# Fitting a Minibinder to the Thioesterase TesC

A tyrosine at the end of a β-strand marks the binding site on TesC, a bacterial long-chain acyl-CoA thioesterase. In the starting model, both a strand and a helix of a 65-residue minibinder met this residue. The structures and binding effects described here, however plausible, were computed and not measured.

Target sequence: MDTQIKVRGYHTDLYQHVNNARYLEFLEEARWQLLEDHMDLESFMRGGYLFFVVNINISYRSPARVGDTVTVRSGLKKIGNKSAVIRQQIINKATGTMCVDADVTFVIADTGGRPLKLEADLKDKVMQIPLFEE

Starting binder: GKSLSVSIEDDKGGRVEMEARQDDDGDITVNINFYGPFRFSDKDDRELLYLAVSYLLYLFDLIFQ

Predicted complex (target, then binder):
């Protein structure tokens, strides 16, 4: 799934490059869009399920600048026993250059904050997230 | 190789551990672990995380430049 973001001045540091922490914000926006588009997120949350990020592994490959449009590619990389991984890449739309390559590991928790096994209905709902296309 | 680590704790006992490491290609990879009640979706926790990541990478560049 692709999410497009226009880089504005408030995303950037003194050198007009995107502040490295803002890439985390771009990844988060894309994850919300991914869940909204492919998992009935409203119904899921009403059922008492919470999404928690437990790990991010992010590699910074090249900067984006004011005026660039970046595409965030997102998809399901793997499902484990109690966790799943969404792979995300931030690509400069005009040049095709990779700015960021990241793996984001999340769990689904009950209202008490306890991670749940990804089995049966929960697994089926996570599997609705499109696989990341390499 | 070159690496630098930072740990932060919010006022609710949530904790984040992060490590910046330069790989063989010269690119920087940051690994971030979230523990306890720290919530990436909580606005104050998210802003603290963003500040910490920015500081870690600034220090990494300053030390290993």
């Amino acid at each position: 799934m692709d999410t497009q973001i226009k880089v504005r001045g408030y995303h950037t540091d003194l050198y007009q490059h995107v502040n490295n922490a803002r890439y985390l914000e771009f990844l988060e926006e894309a994850r919300w869009q991914l869940l909204e588009d492919h998992m009935d997120l409203e119904s899921f949350m009403r059922g008492g399920y919470l999404f928690f990020v437990v790990n991010i592994n992010i590699s910074y490959r090249s900067p984006a600048r004011v005026g660039d449009t970046v595409t965030v590619r997102s998809g399901l990389k793997k499902i484990g026993n109690k966790s799943a991984v969404i792979r995300q890449q931030i690509i400069n739309k005009a040049t095709g250059t990779m700015c960021v390559d990241a793996d984001v590991t999340f769990v689904i928790a009950d209202t008490g904050g306890r991670p749940l096994k990804l089995e049966a209905d929960l697994k089926d709902k996570v599997m609705q997230i499109p696989l990341f296309e390499e | 190789g070159k690496s630098l680590s930072v740990s932060i704790e919010d006022d609710k006992g949530g904790r984040v551990e992060m490590e910046a490491r330069q790989d063989d290609d010269g690119d920087i990879t940051v690994n971030i672990n979230f523990y306890g009640p720290f919530r990436f979706s909580d606005k104050d926790d998210r802003e603290l995380l963003y500040l910490a990541v920015s500081y870690l990478l600034y220090l990494f560049d300053l030390i290993f430049q």

The binder's third strand paired with the target strand running from Val54 to Tyr60. A binder loop reached target Phe52 and Glu28, and the binder's helix lay along the target surface from Asn19 to Glu28.

## Mutant 1

The binder replacements Val30→Ile and Asn31→Phe were predicted to be unfavorable for binding. On the pairing strand, Ile30 preserved valine's contacts, but Phe31 traded hydrogen bonds to target Asn55 and Asn57 for packing against Asn57. A phenyl ring cannot pair with these amides as asparagine does, which may explain the decline.

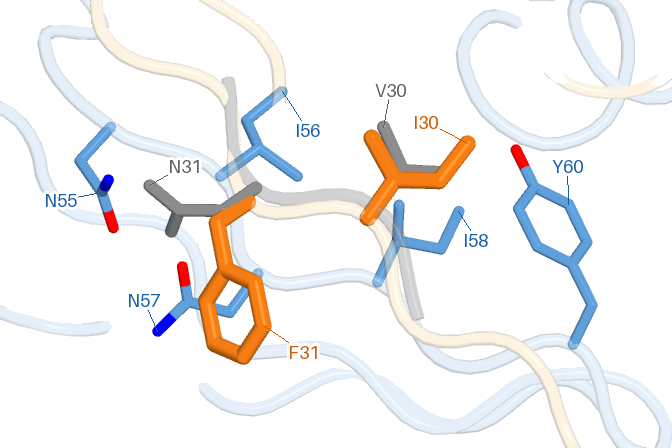
Val30→Ile and Asn31→Phe near target Asn55, Asn57 and Tyr60, with old side chains gray, new ones orange and target residues blue. Only one of the repeated predictions is pictured each time, with dashes for its possible hydrogen bonds; only those that persist from model to model count as bonds in the text.

## Mutant 2

Ile28→Phe and Ile32→Val left the binder's modelled hold looser than that of the best design so far. Both strand positions kept their backbone hydrogen bonds, but the shorter Val32 no longer rested against target Ile56, suggesting an underfilled interface. Binder Asn31 also lost its bond to target Asn57.

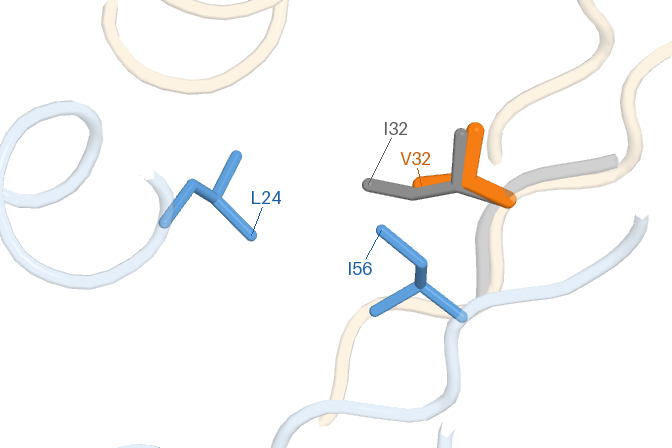
Ile32→Val beside target Leu24 and Ile56.

## Mutant 3

Predicted affinity for the Ile32→Tyr, Leu57→Met mutant stayed about the same. Tyr32 reached beyond target Ile56 to Leu24 and Ile58 and hydrogen-bonded to Tyr60. In the binder's helix, however, Met57 lost leucine's contact with target Tyr60, and Tyr50 lost its packing against target Leu24 and Glu25. Gains and losses may have cancelled, and the starting design was retained.

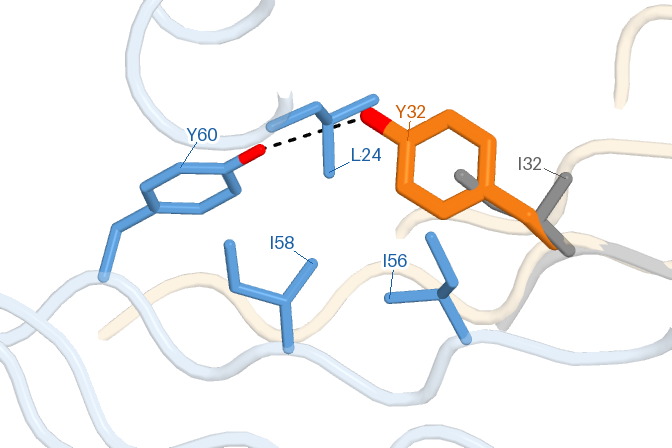
Ile32→Tyr among target Leu24, Ile56, Ile58 and Tyr60.

## Mutant 4

With Val30→Lys and Asn31→Gly in place, the binder was expected to bind far more loosely. The original residues had met target Tyr60, Asn55 and Asn57, but the mutant could not be placed reliably, so its contacts were unknown. A charge at a hydrophobic position and a flexible glycine could each have destabilized the strand.

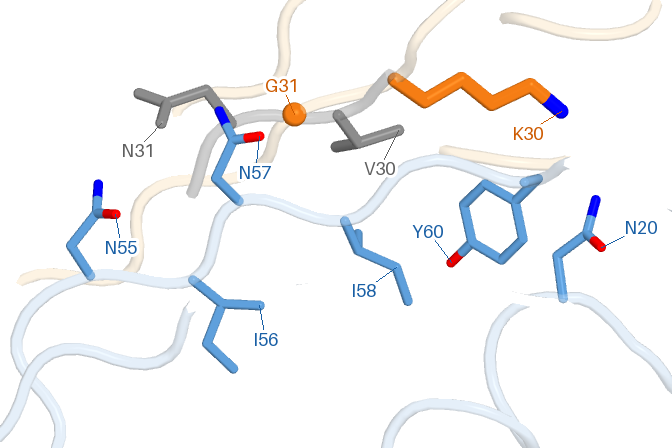
Val30→Lys and Asn31→Gly superimposed on the earlier design's pose, near target Asn55, Asn57 and Tyr60.

## Mutant 5

The computed effect of Ile28→Asn and Val30→Asn was strongly unfavorable. Backbone pairing survived, and Asn30 added a hydrogen bond to target Tyr60, but binder Thr29 and Asn31 lost bonds to target Ser59 and Asn57, respectively. Asparagine suits strands less well than the β-branched residues it replaced, and may have unsettled its neighbors.

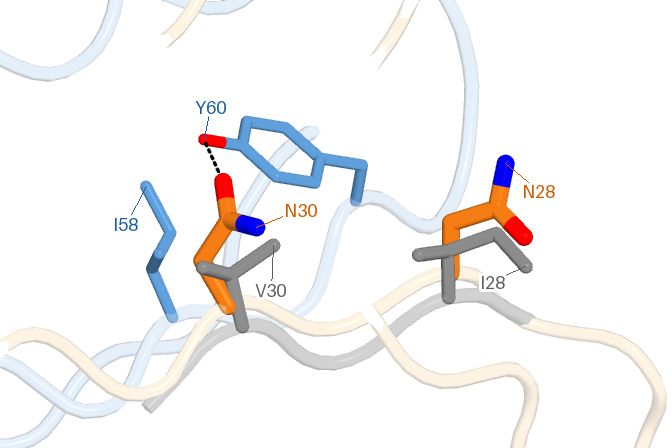
Val30→Asn and Ile28→Asn beside target Ile58 and Tyr60.

## Mutant 6

Val30→Trp and Arg39→Phe left the predicted hold much looser. Trp30 still lay against target Tyr60, but binder Ile32 lost its packing against target Ile56, perhaps through crowding. In the loop, Phe39 gave up arginine's contact with target Phe52 and found no lasting partner.

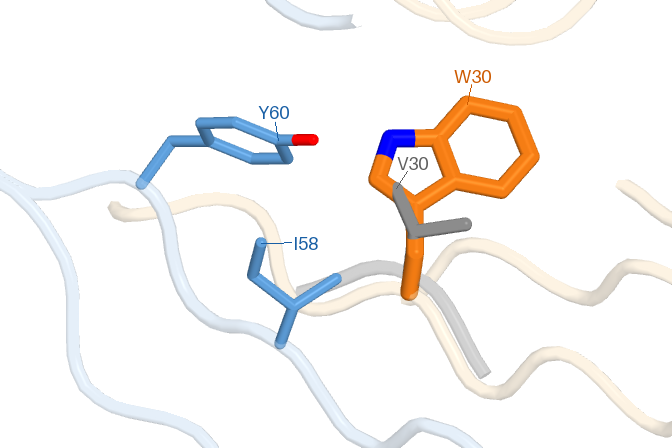
Val30→Trp beside target Ile58 and Tyr60.

## Mutant 7

Predicted affinity went down with Phe34→Tyr and Phe40→Ile. Tyr34 reproduced phenylalanine's contacts along target Val53 to Ile56, while loop residue 40 switched from target Glu28 to Val53. The cost may have come from that switch or from partly burying a hydroxyl; the contacts did not settle it.

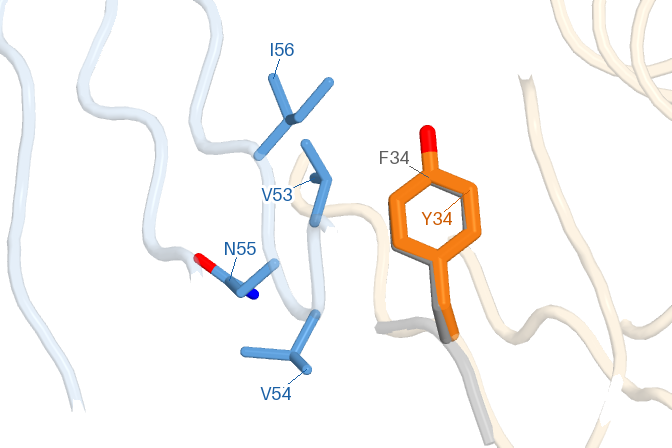
Phe34→Tyr against target Val53, Val54, Asn55 and Ile56.

## Mutant 8

Once Arg39→Val and Leu57→Glu were introduced, the binder was predicted to bind more loosely. Val39 still touched target Phe52, whereas Glu57 kept target Asn20 but lost Tyr60. A carboxylate was probably a poorer neighbor than leucine for that aromatic ring.

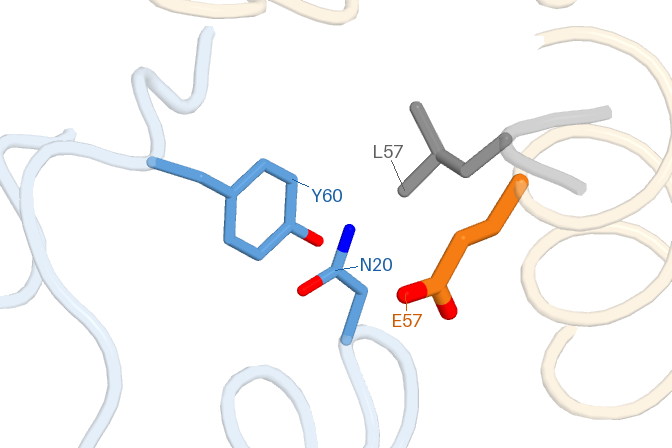
Leu57→Glu near target Asn20 and Tyr60.

## Mutant 9

Asp27→Ser and Arg39→Tyr were predicted to be favorable for binding. Ser27, on the pairing strand, stayed against target Arg61 without aspartate's salt bridge, and Tyr39 took over the contact with target Phe52. No gained contact explained the improvement, and neither replacement could be credited alone. Both were carried forward in the new best design so far.

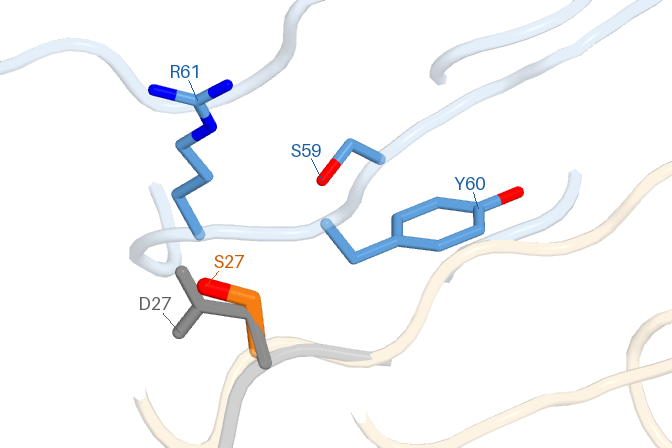
Asp27→Ser near target Ser59, Tyr60 and Arg61.

## Mutant 10

Phe34→Gln and Tyr50→Arg left the modelled hold far looser than that of the best design so far. Phenylalanine had spanned target Val53 to Ile56, but Gln34 touched only Val54. In the helix, Arg50 formed a salt bridge with target Glu25, yet lost Leu24 and approached the positively charged Arg22. The new ion pair apparently could not repay the lost packing and added repulsion.

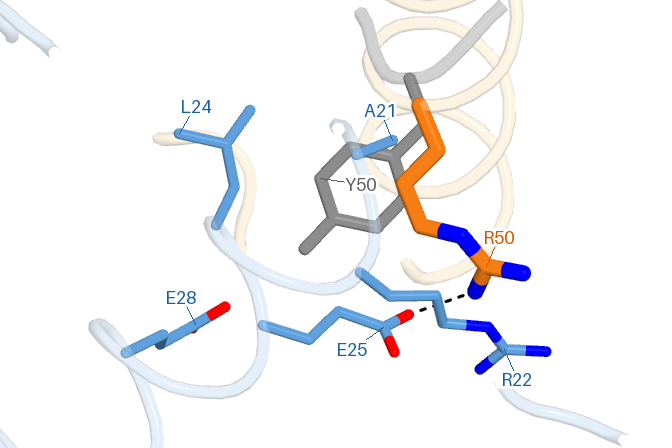
Tyr50→Arg near target Ala21, Arg22, Leu24 and Glu25.

## Mutant 11

Predicted affinity for the Arg46→Lys, Ser54→Asn mutant went up. Both replacements lay in the helix. Lys46 preserved the salt bridge with target Glu28, while Asn54 kept serine's hydrogen bond to target Asn19 and also bonded to the backbone of Ala21. The amide's longer reach plausibly helped, although it was not tested alone. This mutant became the best design so far.

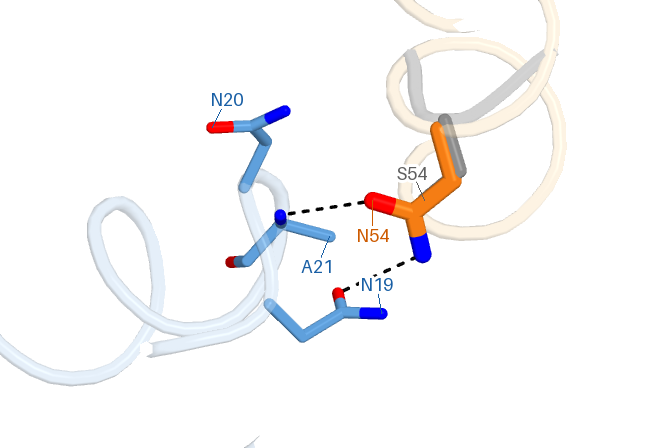
Ser54→Asn beside target Asn19, Asn20 and Ala21.

## Mutant 12

With Thr29→Phe and Val30→Phe, the binder was expected to bind much more loosely. Phe29 touched target Ser59 but could not supply threonine's hydrogen bond. Phe30 added packing against target Ile58, while binder Leu57 lost target Tyr60, as though the larger ring had displaced it.

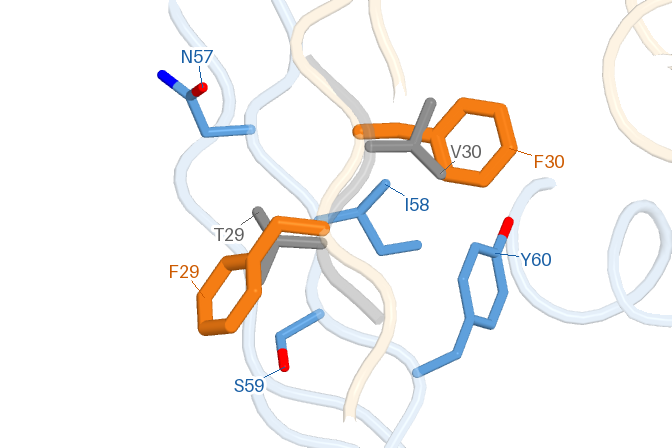
Val30→Phe and Thr29→Phe along target Asn57, Ile58, Ser59 and Tyr60.

## Mutant 13

The computed effect of Ile28→Phe and Ile32→Phe was strongly unfavorable. Phe28 retained the backbone bond to target Tyr60, and Phe32 extended its packing to target Leu24 and Ile58, but binder Asn54 lost its bond to target Ala21. Both mutants containing Phe28 had now fared poorly, though neither isolated it.

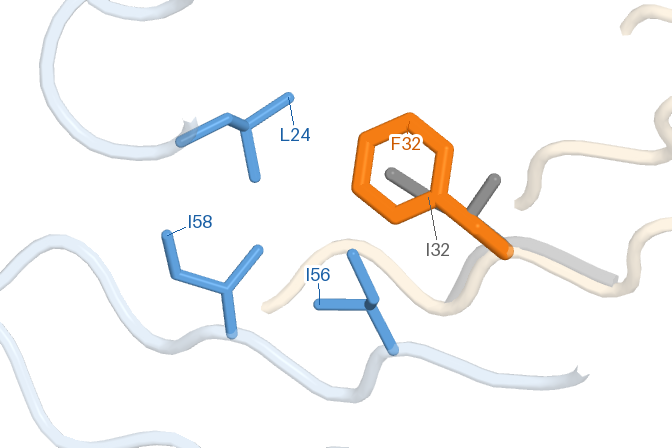
Ile32→Phe among target Leu24, Ile56 and Ile58.

## Mutant 14

Lys46→Ile and Leu49→Asn left the predicted hold far looser. Ile46 only grazed target Glu28, with no charge to continue the salt bridge, and Asn49 lost leucine's marginal contact with target Leu24. Asparagine's low helix propensity may have compounded the loss of the ion pair.

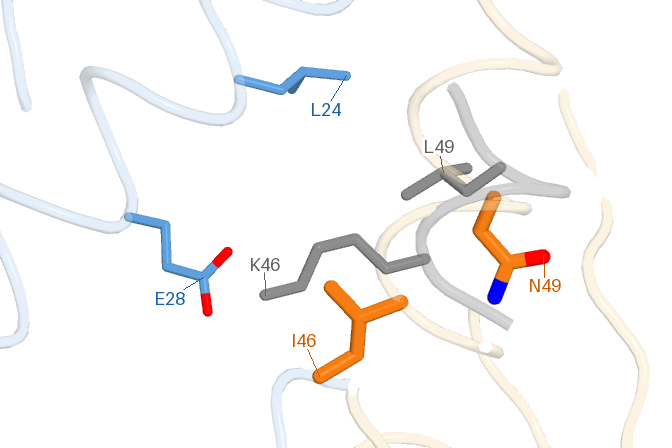
Lys46→Ile and Leu49→Asn near target Leu24 and Glu28.

## Mutant 15

Predicted affinity fell sharply with Ile32→Trp and Asn54→Tyr. Despite its size, Trp32 gained no partner beyond those of isoleucine. Tyr54 leaned against target Asn19 but forfeited the hydrogen bonds to Asn19 and Ala21, suggesting that a compact polar group fitted better at the start of the target helix.

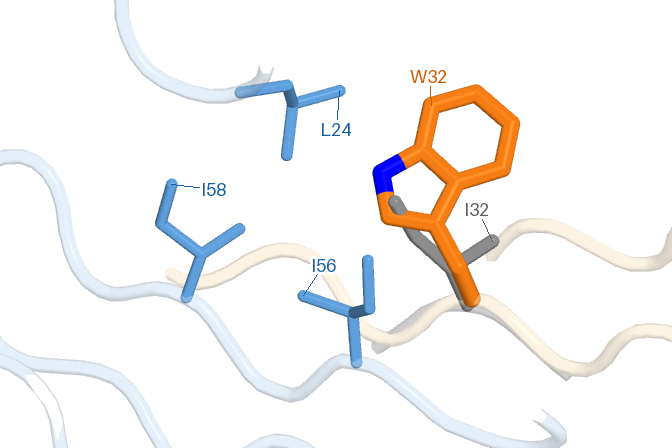
Ile32→Trp near target Leu24, Ile56 and Ile58.

## Mutant 16

Once Val30→Trp and Asn31→Ala were introduced, the binder was predicted to bind far more loosely. Trp30 added packing against target Ile58, but Ala31 could not hydrogen-bond to target Asn55 and Asn57, and binder Asn54 lost its bond to target Ala21. Extra bulk again seemed a poor exchange for polar contacts.

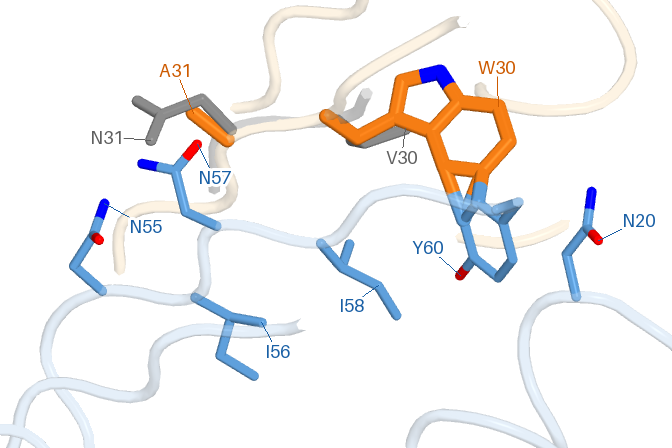
Val30→Trp and Asn31→Ala near target Asn55, Asn57, Ile58 and Tyr60.

## Mutant 17

Tyr50→Gln and Leu57→Gly were predicted to be highly unfavorable. Gln50 hydrogen-bonded to target Glu25 but no longer covered Leu24, while Gly57 lost target Tyr60 and scarcely reached Asn20. The helix had shed much of its hydrophobic face, and glycine may also have made it less stable.

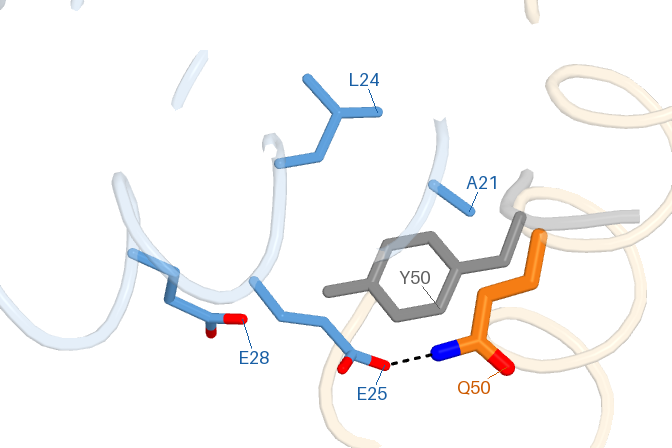
Tyr50→Gln near target Ala21, Leu24, Glu25 and Glu28.

## Mutant 18

Tyr39→Arg and Phe40→Tyr left the modelled hold tighter than that of the best design so far. The restored Arg39 lay against target Phe52, as tyrosine had. Tyr40 kept the contact with target Glu28, added Val53 and hydrogen-bonded to the backbone of Leu24. Its hydroxyl may have anchored the loop, although the reversion could also have contributed. Both replacements were kept.

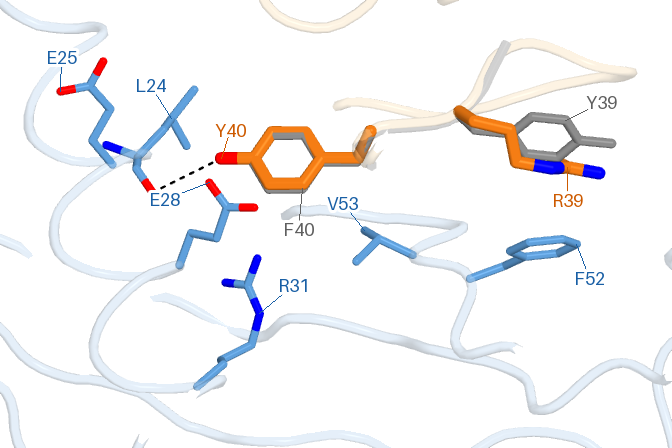
Phe40→Tyr and Tyr39→Arg near target Leu24, Glu28, Phe52 and Val53.

## What TesC wants from a binder

Mutant 18 was the best design overall, predicted to bind far better than the starting design and modelled with a confident interface. Its net replacements were Asp27→Ser, Phe40→Tyr, Arg46→Lys and Ser54→Asn.

Final binder: GKSLSVSIEDDKGGRVEMEARQDDDGSITVNINFYGPFRYSDKDDKELLYLAVNYLLYLFDLIFQ

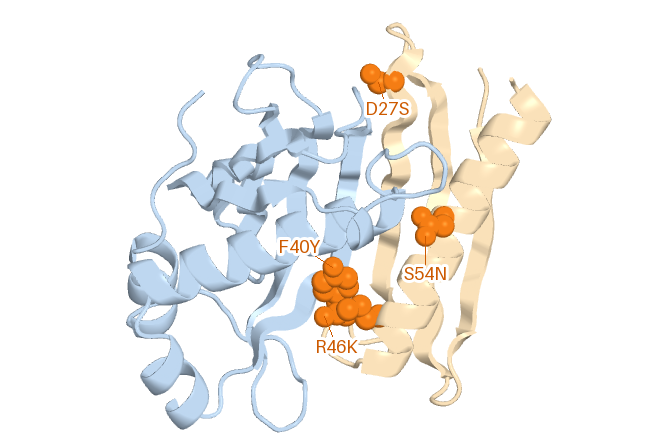
The final complex, with the target pale blue, the binder pale orange and side chains that differ from the start as orange spheres.

Because replacements came in pairs, preferences at single positions remained inferences. The predictions favored a binder strand paired with target Val54 to Tyr60, carrying β-branched hydrophobic residues at 28, 30 and 32 and phenylalanine at 34. Between these, binder Thr29, Asn31 and Asn33 supplied hydrogen bonds to target Ser59, Asn57 and Asn55. The salt bridge from binder position 27 was dispensable.

In the binder's loop, the predictions favored arginine or tyrosine at 39 against target Phe52, and tyrosine at 40, within reach of the target backbone. In its helix, they favored a positive charge at 46 opposite target Glu28, tyrosine at 50 over target Leu24, a small amide at 54 beside target Asn19, and leucine at 57 against target Tyr60.

They disfavored mutants that put aromatic bulk at binder positions 28 to 31, introduced glycine into the strand or helix, or exchanged hydrophobic packing for charged or amide side chains. Even a new hydrogen bond or salt bridge did not improve predicted binding when established packing was lost along with it.